Engineer: This site offers an exposed strand edge, with backbone groups free to hydrogen-bond and greasy side chains mixed among charged ones. How does a binder satisfy both kinds of chemistry? The target is a DUF4915 domain-containing protein from Peribacillus, possibly just one domain of it.

Target sequence: MILEYSLQERKVVKICHDKLLQPHSVLHYDNKIFYCVSGEFLVKRNEEDIFKCLGYTRGLAVRNQTLFVGQSESRQIPVLLNKHTNILLDCGIYVHDISTKLSSFIHIPSEEIYGILVI

Starting minibinder, 91 residues: GRRINHALIEVNDRDRIENVNLPVYPDDSDDDDAVPVMVFIPLGGLTPDEVARDPAGLVSYVKNPRVRRKAARELRDIARAVRDALARLNQ

A model of the two together, with the target as the first chain:
């Protein structure tokens, strides 16, 4: 589940139980909001879909026109199979050029990616 | 622009905190155009009490000392708020 904590009210103000629709890896870059819609295999920039793949998206970083997107094995595979006809379970990081829409994938021998930091 | 006033917390099926995505404004300005430093805090499934125990240690990788200090303070308050929210859900 995702909890929203208000910095002003200093308490949890919202609870999202829907794991398929819950956003992950929210970041701000160039006055835009980027986030993963993990169960839809998406990355959004504001309201625009800027990246889609065939696996559960989690972990996000951006530098210039390069987007780094984590893909993980999902614990919700039975539910995802009701929505998607083809699901990749490989754990790794997409390196995606936003302008050309070309991607590469770096395999990581792990089960899950929780986040990505670009230095 | 508008300021970001919410942190996002992922909690797993065992009521443990997997990560926190925390906006930190290093300057004390109330400028609506200020840009936050987004601090991603991977916790790997700690309980709220474990997070509150040493939040400074959990953000020690943050290089900017003003951001690190504010992140540690906010993380402690977040951990307590998450504990309270989970307690209400389990009533």

Analyst: All structures and outcomes here are computed rather than measured. The binder's first strand pairs with the target's edge: binder A7, I9 and V11 make backbone hydrogen bonds to target Y5, L3 and M1. The binder's third helix covers those target side chains, while its second and third strands reach toward target V26 and H28. The starting sequence is our working design, and each trial is compared with whichever design holds that place.

Engineer: Before I put I9V+V11N on the order sheet, tell me: does it hurt binding to the target?

Analyst: No, it's predicted to be essentially neutral, so we don't adopt it. In the binder's first strand, the shorter V9 loses target Y5 and the polar N11 loses the side-chain contact with target M1. Both keep their backbone bonds and still touch target L3, which may explain the tolerance.

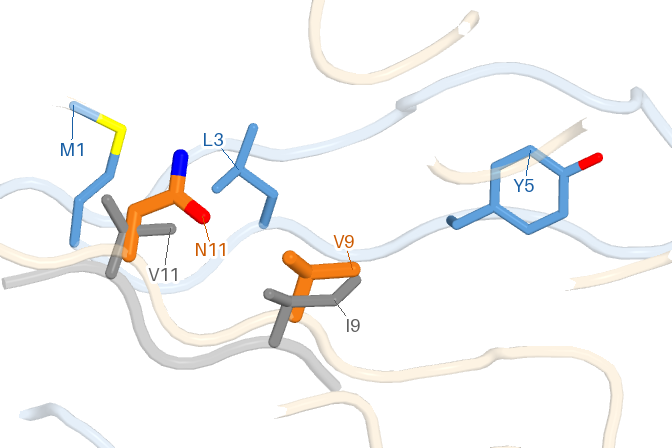
I9V+V11N beside target M1, L3 and Y5, with old side chains gray, new ones orange and target residues blue. The close-ups each come from a single predicted structure, whose polar contacts are dashed; the text goes by what most predictions agree on, which may be fewer bonds.

Engineer: Does A7K+L8K disrupt the binder's association with the target?

Analyst: Yes, the prediction is weaker association, with no reliable placement of the binder. Binder A7 lay against target Y5, and binder L8 against target E4 and V26. Two long, charged side chains may fit poorly in the paired strand, though their effects can't be separated.

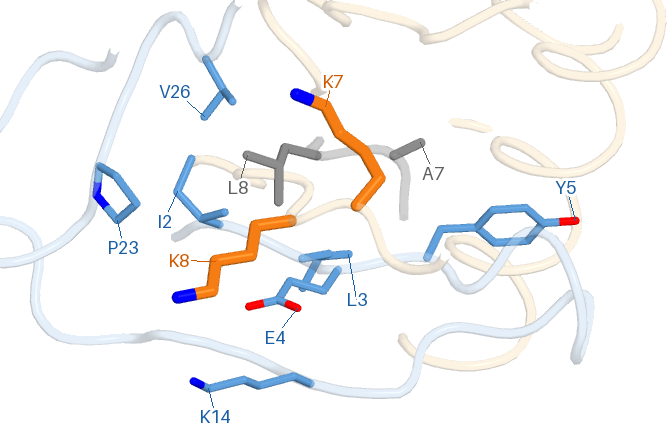
A7K+L8K laid onto the earlier design's pose, near target E4, Y5 and V26.

Engineer: Is the M38L+I78K+L89F variant worth pursuing for binding?

Analyst: No, it's predicted to bind worse, and its docking is uncertain. Binder M38, in the third strand, touched target H28. In the helix, I78 met target Y5 and L89 met target M1 and I15. Putting a charge in place of a greasy contact could be costly, but any of these edits might be responsible.

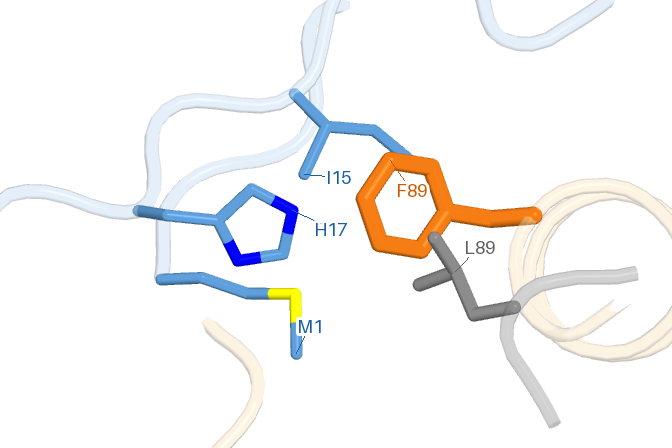
L89F near target M1, I15 and H17.

Engineer: Would L8Y hurt binding if I ordered it?

Analyst: No, it's predicted to help, and it joins the working design. Leucine at this first-strand position reached target E4 and V26. Tyrosine keeps both, adds target I2, H28 and I33, and hydrogen-bonds to E4. A broad ring with a polar tip seems well suited to this mixed patch.

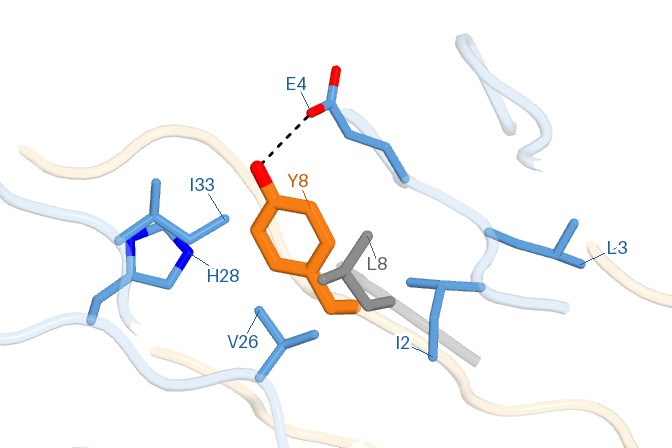
L8Y among target I2, E4, V26, H28 and I33.

Engineer: Does N5T+L86M disrupt association?

Analyst: No, modelled association is about the same, and we leave both out. In the loop before the binder's first strand, T5 keeps the backbone bond to target L7 but loses asparagine's bonds to target S6 and Q8. In the helix, M86 turns a glancing contact with target M1 into fuller contact with M1 and L3. The loss and gain may cancel.

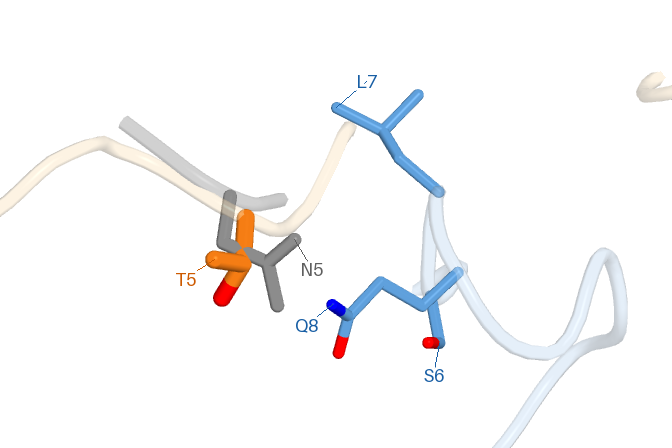
N5T beside target S6, L7 and Q8.

Engineer: Is E10F+P23A worth pursuing?

Analyst: No, its predicted binding is worse. Binder E10, in the first strand, had a salt bridge to target R58 and a hydrogen bond to target H24. Phenylalanine can make neither and touches only target I2. In the binder's second strand, A23 hardly reaches target L7, which proline rested against. The binder also shifts, so the blame is hard to assign.

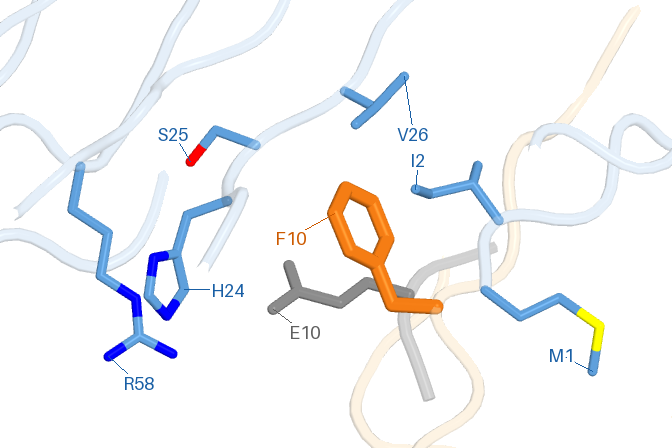
E10F near target I2, H24 and R58.

Engineer: Before I order N19E+M38I, does it hurt binding?

Analyst: No, it's essentially neutral in the prediction and isn't kept. Binder position 19, in the second strand, had no consistent partner and now forms a salt bridge with target R58. Binder I38 touches target H28 as methionine did. Meanwhile binder E10 loses target H24, perhaps offsetting the new charge pair.

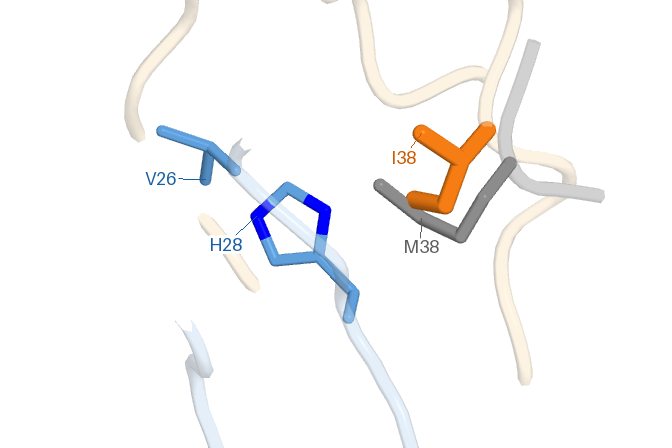
M38I beside target V26 and H28.

Engineer: Does I9L disrupt association?

Analyst: No, computed association is essentially unaffected, and the working design stays. Leucine keeps isoleucine's backbone bond and side-chain contact with target L3. This strand position seems to accept similar aliphatic shapes.

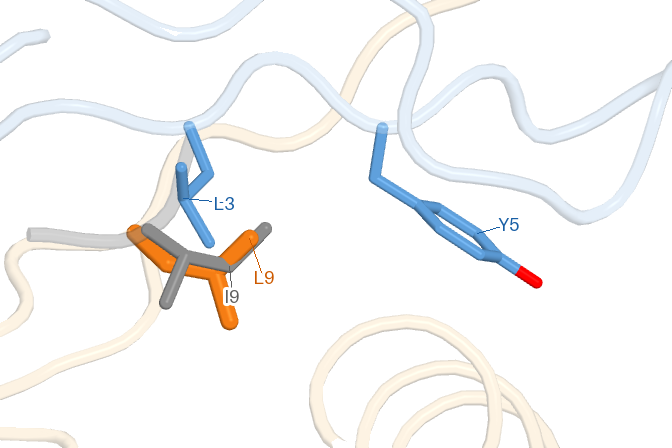
I9L beside target L3 and Y5.

Engineer: Is P23F+A81W worth pursuing for binding?

Analyst: No, it's predicted to bind far worse, with no dependable bound arrangement. Binder P23 sat against target L7, and binder A81, in the helix, against target Y5 and K11. Large rings may overcrowd places that small residues filled, although neither edit is tested alone.

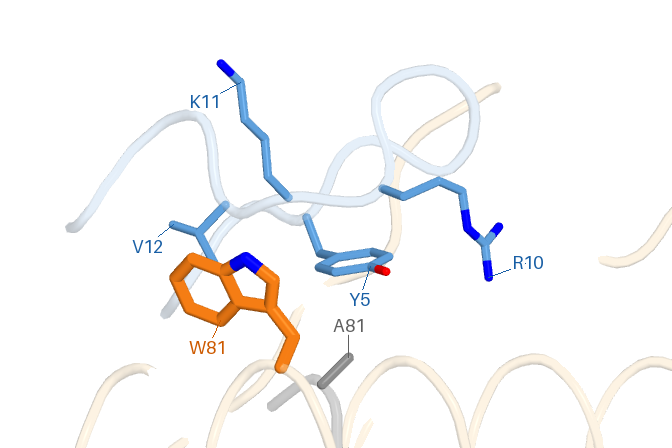
A81W near target Y5, R10, K11 and V12.

Engineer: If F40R goes on the order sheet, does binding suffer?

Analyst: No, it's predicted to be about neutral, so it stays out. Phenylalanine in the binder's third strand touched target G115. Arginine instead lies against target L27 and hydrogen-bonds to the backbone of target L60 and I116. But binder Y8 and E10 both lose target I2, and Y8 loses target H28, which may absorb any benefit.

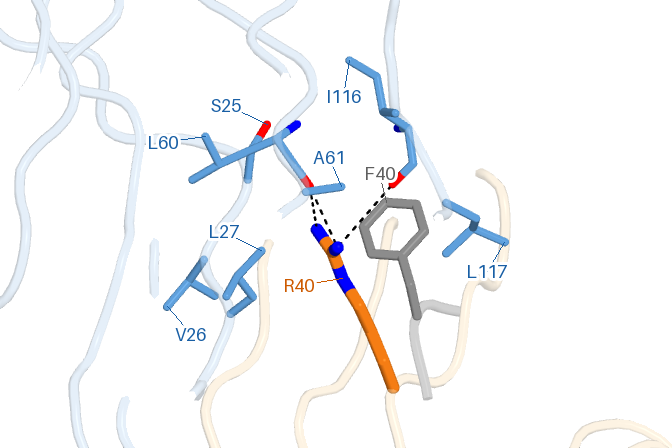
F40R near target L27, L60 and I116.

Engineer: Does H6L+D77W+I78E disrupt association?

Analyst: Yes, association is predicted to weaken, and the binder has no clear position. Binder H6, in the first strand, touched target E4 and S6. In the helix, D77 paired with target R10 and I78 met target Y5. Tryptophan can't make that salt bridge, and position 78 again receives a charge. Either could matter, as could H6L.

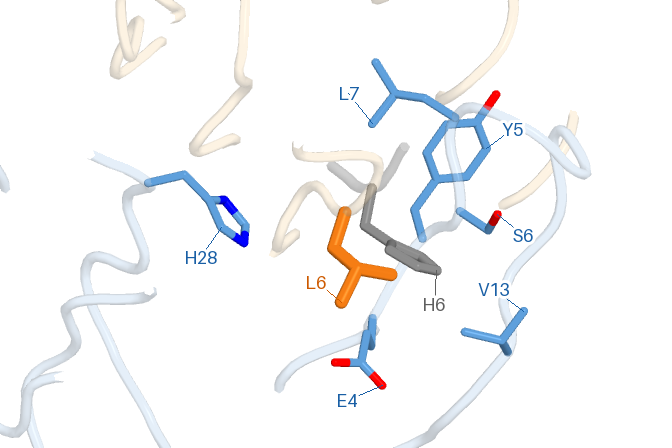
H6L near target E4, Y5 and S6.

Engineer: Is Y8K+L89S worth pursuing?

Analyst: No, it's expected to bind worse, and the predicted placement is unreliable. The edits remove the binder's ring from the patch around target V26 and I33, and its leucine from target M1, I15 and H17. Lysine could in principle pair with target E4, but lost hydrophobic coverage plausibly matters more.

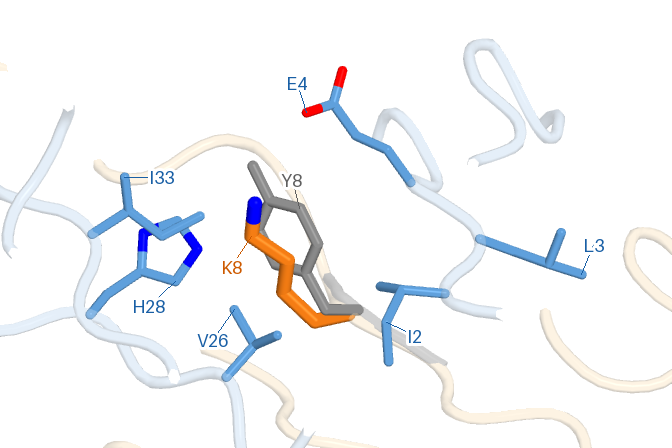
Y8K laid onto the earlier design's pose, near target E4, V26, H28 and I33.

Engineer: Before I order I4V+A81E, does it hurt binding?

Analyst: No, the prediction says it helps, and both edits enter the working design. Binder V4, in the opening loop, keeps the contact with target H28. Binder E81 retains target Y5 and K11, adding a salt bridge to K11 and a hydrogen bond to the backbone of target V12. That is an appealing explanation, but the pair doesn't isolate it.

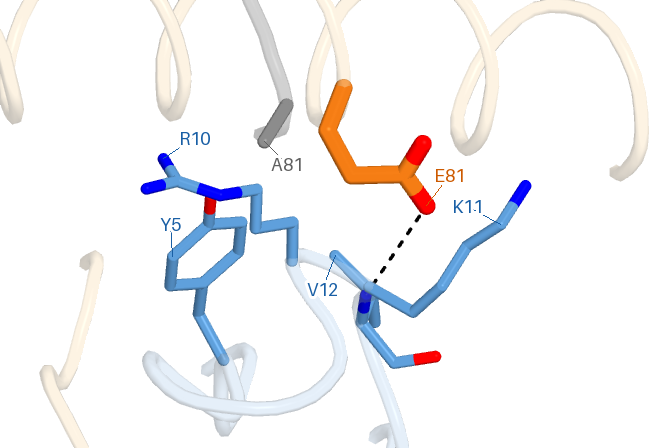
A81E beside target Y5, K11 and V12.

Engineer: Does H6R+I9L disrupt association?

Analyst: Yes, modelled association suffers. Binder R6 gains a salt bridge with target E4 and a hydrogen bond to target S6, yet neighboring binder N5 loses its bonds to target S6 and Q8. Binder L9 keeps target L3 but loses target Y5. Since I9L alone was neutral earlier, I suspect the long arginine unsettles the loop.

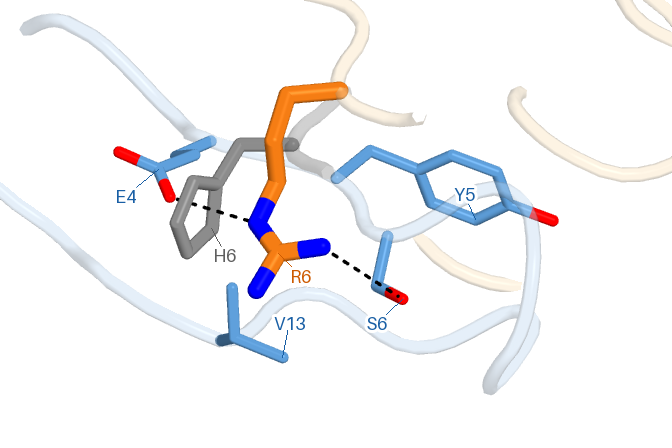
H6R near target E4, S6 and V13.

Engineer: Is H6S+I9L+F40R worth pursuing?

Analyst: Yes, it's predicted to bind better and becomes the working design. The small binder S6 hydrogen-bonds to target E4, which histidine only touched, and L9 keeps target L3. Binder R40 reaches target L27 and the backbone of target L60 and I116, where phenylalanine by now had no lasting contact. I9L and F40R were each neutral earlier, hinting at serine, but the binder shifts and the combination may be what counts.

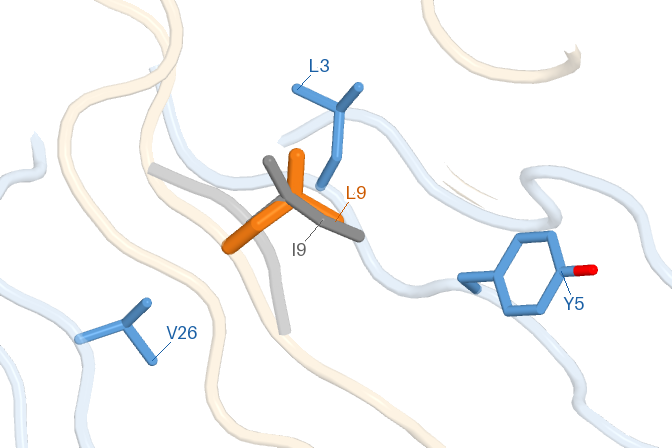
I9L near target L3, Y5 and V26, with the old binder laid onto the new pose.

Engineer: Would R40Q+E81D hurt binding if I ordered it?

Analyst: Yes, predicted binding suffers badly. Binder Q40 touches target L27 and L117 but loses arginine's backbone bonds. Binder D81 hydrogen-bonds to target Y5 while giving up target K11 and V12. Both replacements are shorter, so reach may matter, though we can't tell which costs more.

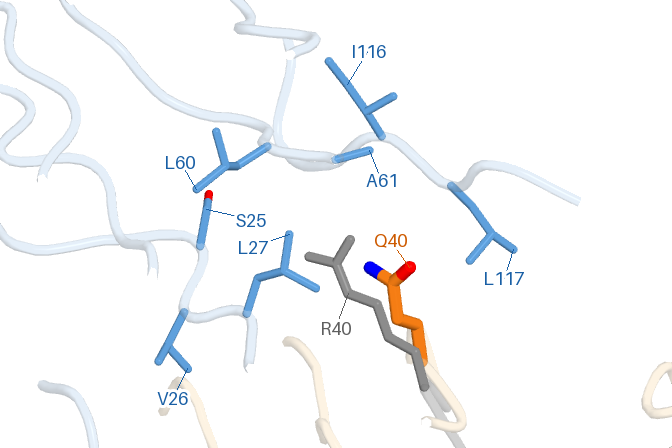
R40Q near target L27, L60, I116 and L117.

Engineer: Does A7V+L9F disrupt association?

Analyst: Yes, severely, according to the prediction. Both keep their backbone bonds, and binder V7 adds target L7 while binder F9 adds target Y5. Elsewhere, though, binder V4 loses target H28, Y8 loses target V26, and E10 loses target R58. Extra bulk along the paired strand may pry neighboring contacts apart.

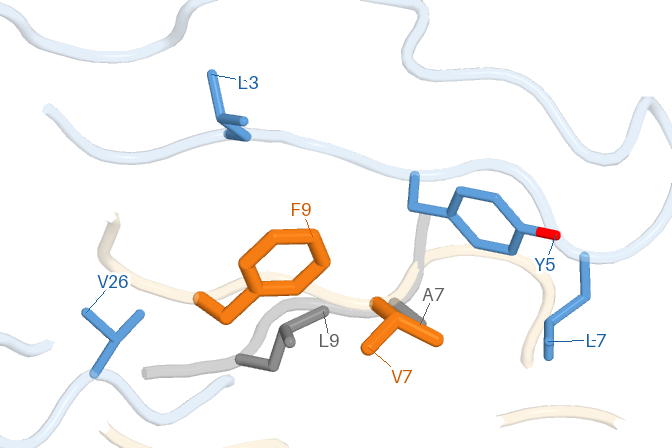
A7V+L9F near target L3, Y5, L7 and V26.

Engineer: Is R40E+E81F worth pursuing?

Analyst: No, it's predicted to bind far worse. Binder E40 finds no stable partner, and glutamate can't donate the hydrogen bonds arginine gave to the target backbone. Binder F81 touches target Y5 and R10 but loses target K11 and V12. Charge reversal, bulk or both could be responsible.

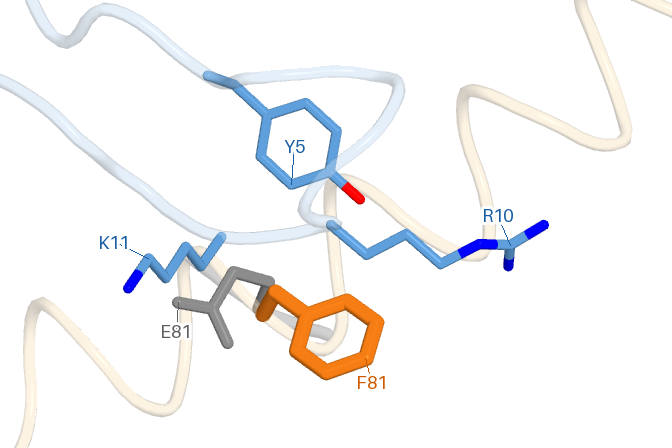
E81F near target Y5, R10 and K11, with the old binder laid onto the new pose.

Engineer: Before I put N19G+E81A on the order sheet, does it hurt binding?

Analyst: No, it's predicted to help, and we keep both. Binder N19 only grazed target V26, and glycine makes no regular contact. Binder A81 still touches target Y5 and K11, without glutamate's salt bridge or hydrogen bond, so those evidently aren't essential. Binder Y8 picks up target C16 and H28 but loses its hydrogen bond to target E4. The edited residues' own contacts don't explain the gain.

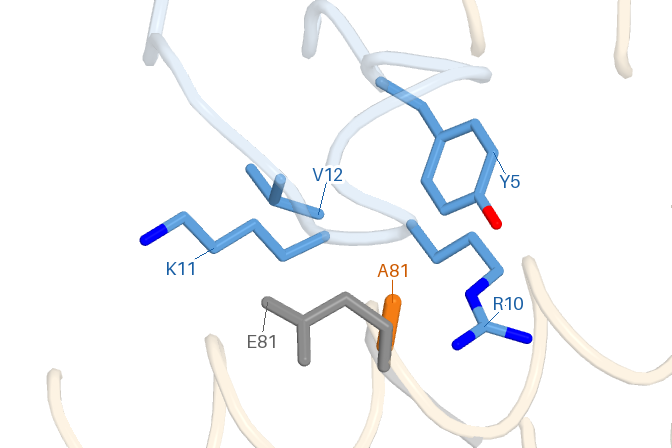
E81A near target Y5, K11 and V12, with the old binder laid onto the new pose.

Engineer: Which design is best overall?

Analyst: That one, carrying I4V+H6S+L8Y+I9L+N19G+F40R. It's predicted to bind far better than the start, and its interface is modelled with confidence.

Final sequence: GRRVNSAYLEVNDRDRIEGVNLPVYPDDSDDDDAVPVMVRIPLGGLTPDEVARDPAGLVSYVKNPRVRRKAARELRDIARAVRDALARLNQ

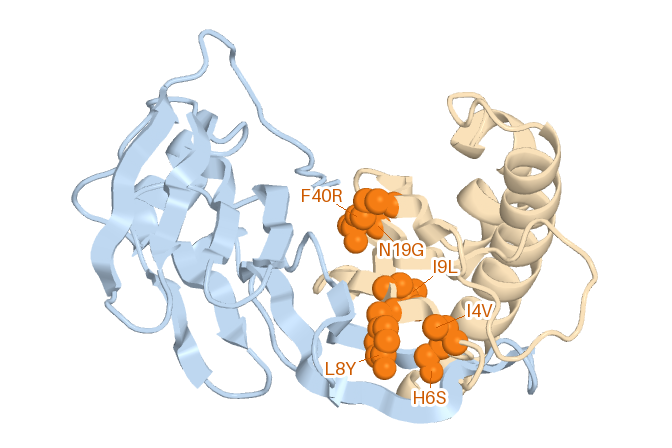
The final complex, with the target pale blue, the binder pale orange and side chains that differ from the start as orange spheres.

Engineer: So what does this target want from a binder?

Analyst: The predictions favor a strand whose positions 7, 9 and 11 pair with the backbone of target Y5, L3 and M1, with alanine at 7 and a modest aliphatic residue at 9. Tyrosine at binder position 8, spanning target E4, V26, H28 and I33, is the only gain traced to a single edit.

Around that strand, they favor polar binder residues: N5 by target S6 and Q8, a small serine at 6 by target E4, and E10 near target H24. Binder R40 also donates to the target backbone, though its partner moves to target V26 in the final model. On the helix, hydrophobic I78, V82, A85 and L89 cover target Y5, L3, V12, M1 and I15, and alanine suffices at 81.

The warnings come from combined edits, so they are less certain. The predictions disfavor lysine at binder position 8, charge at 78, large rings at 81, added bulk at 7 and 9, and replacing R40 with glutamine or glutamate. They also give little reason to pursue a new salt bridge at the expense of neighboring contacts.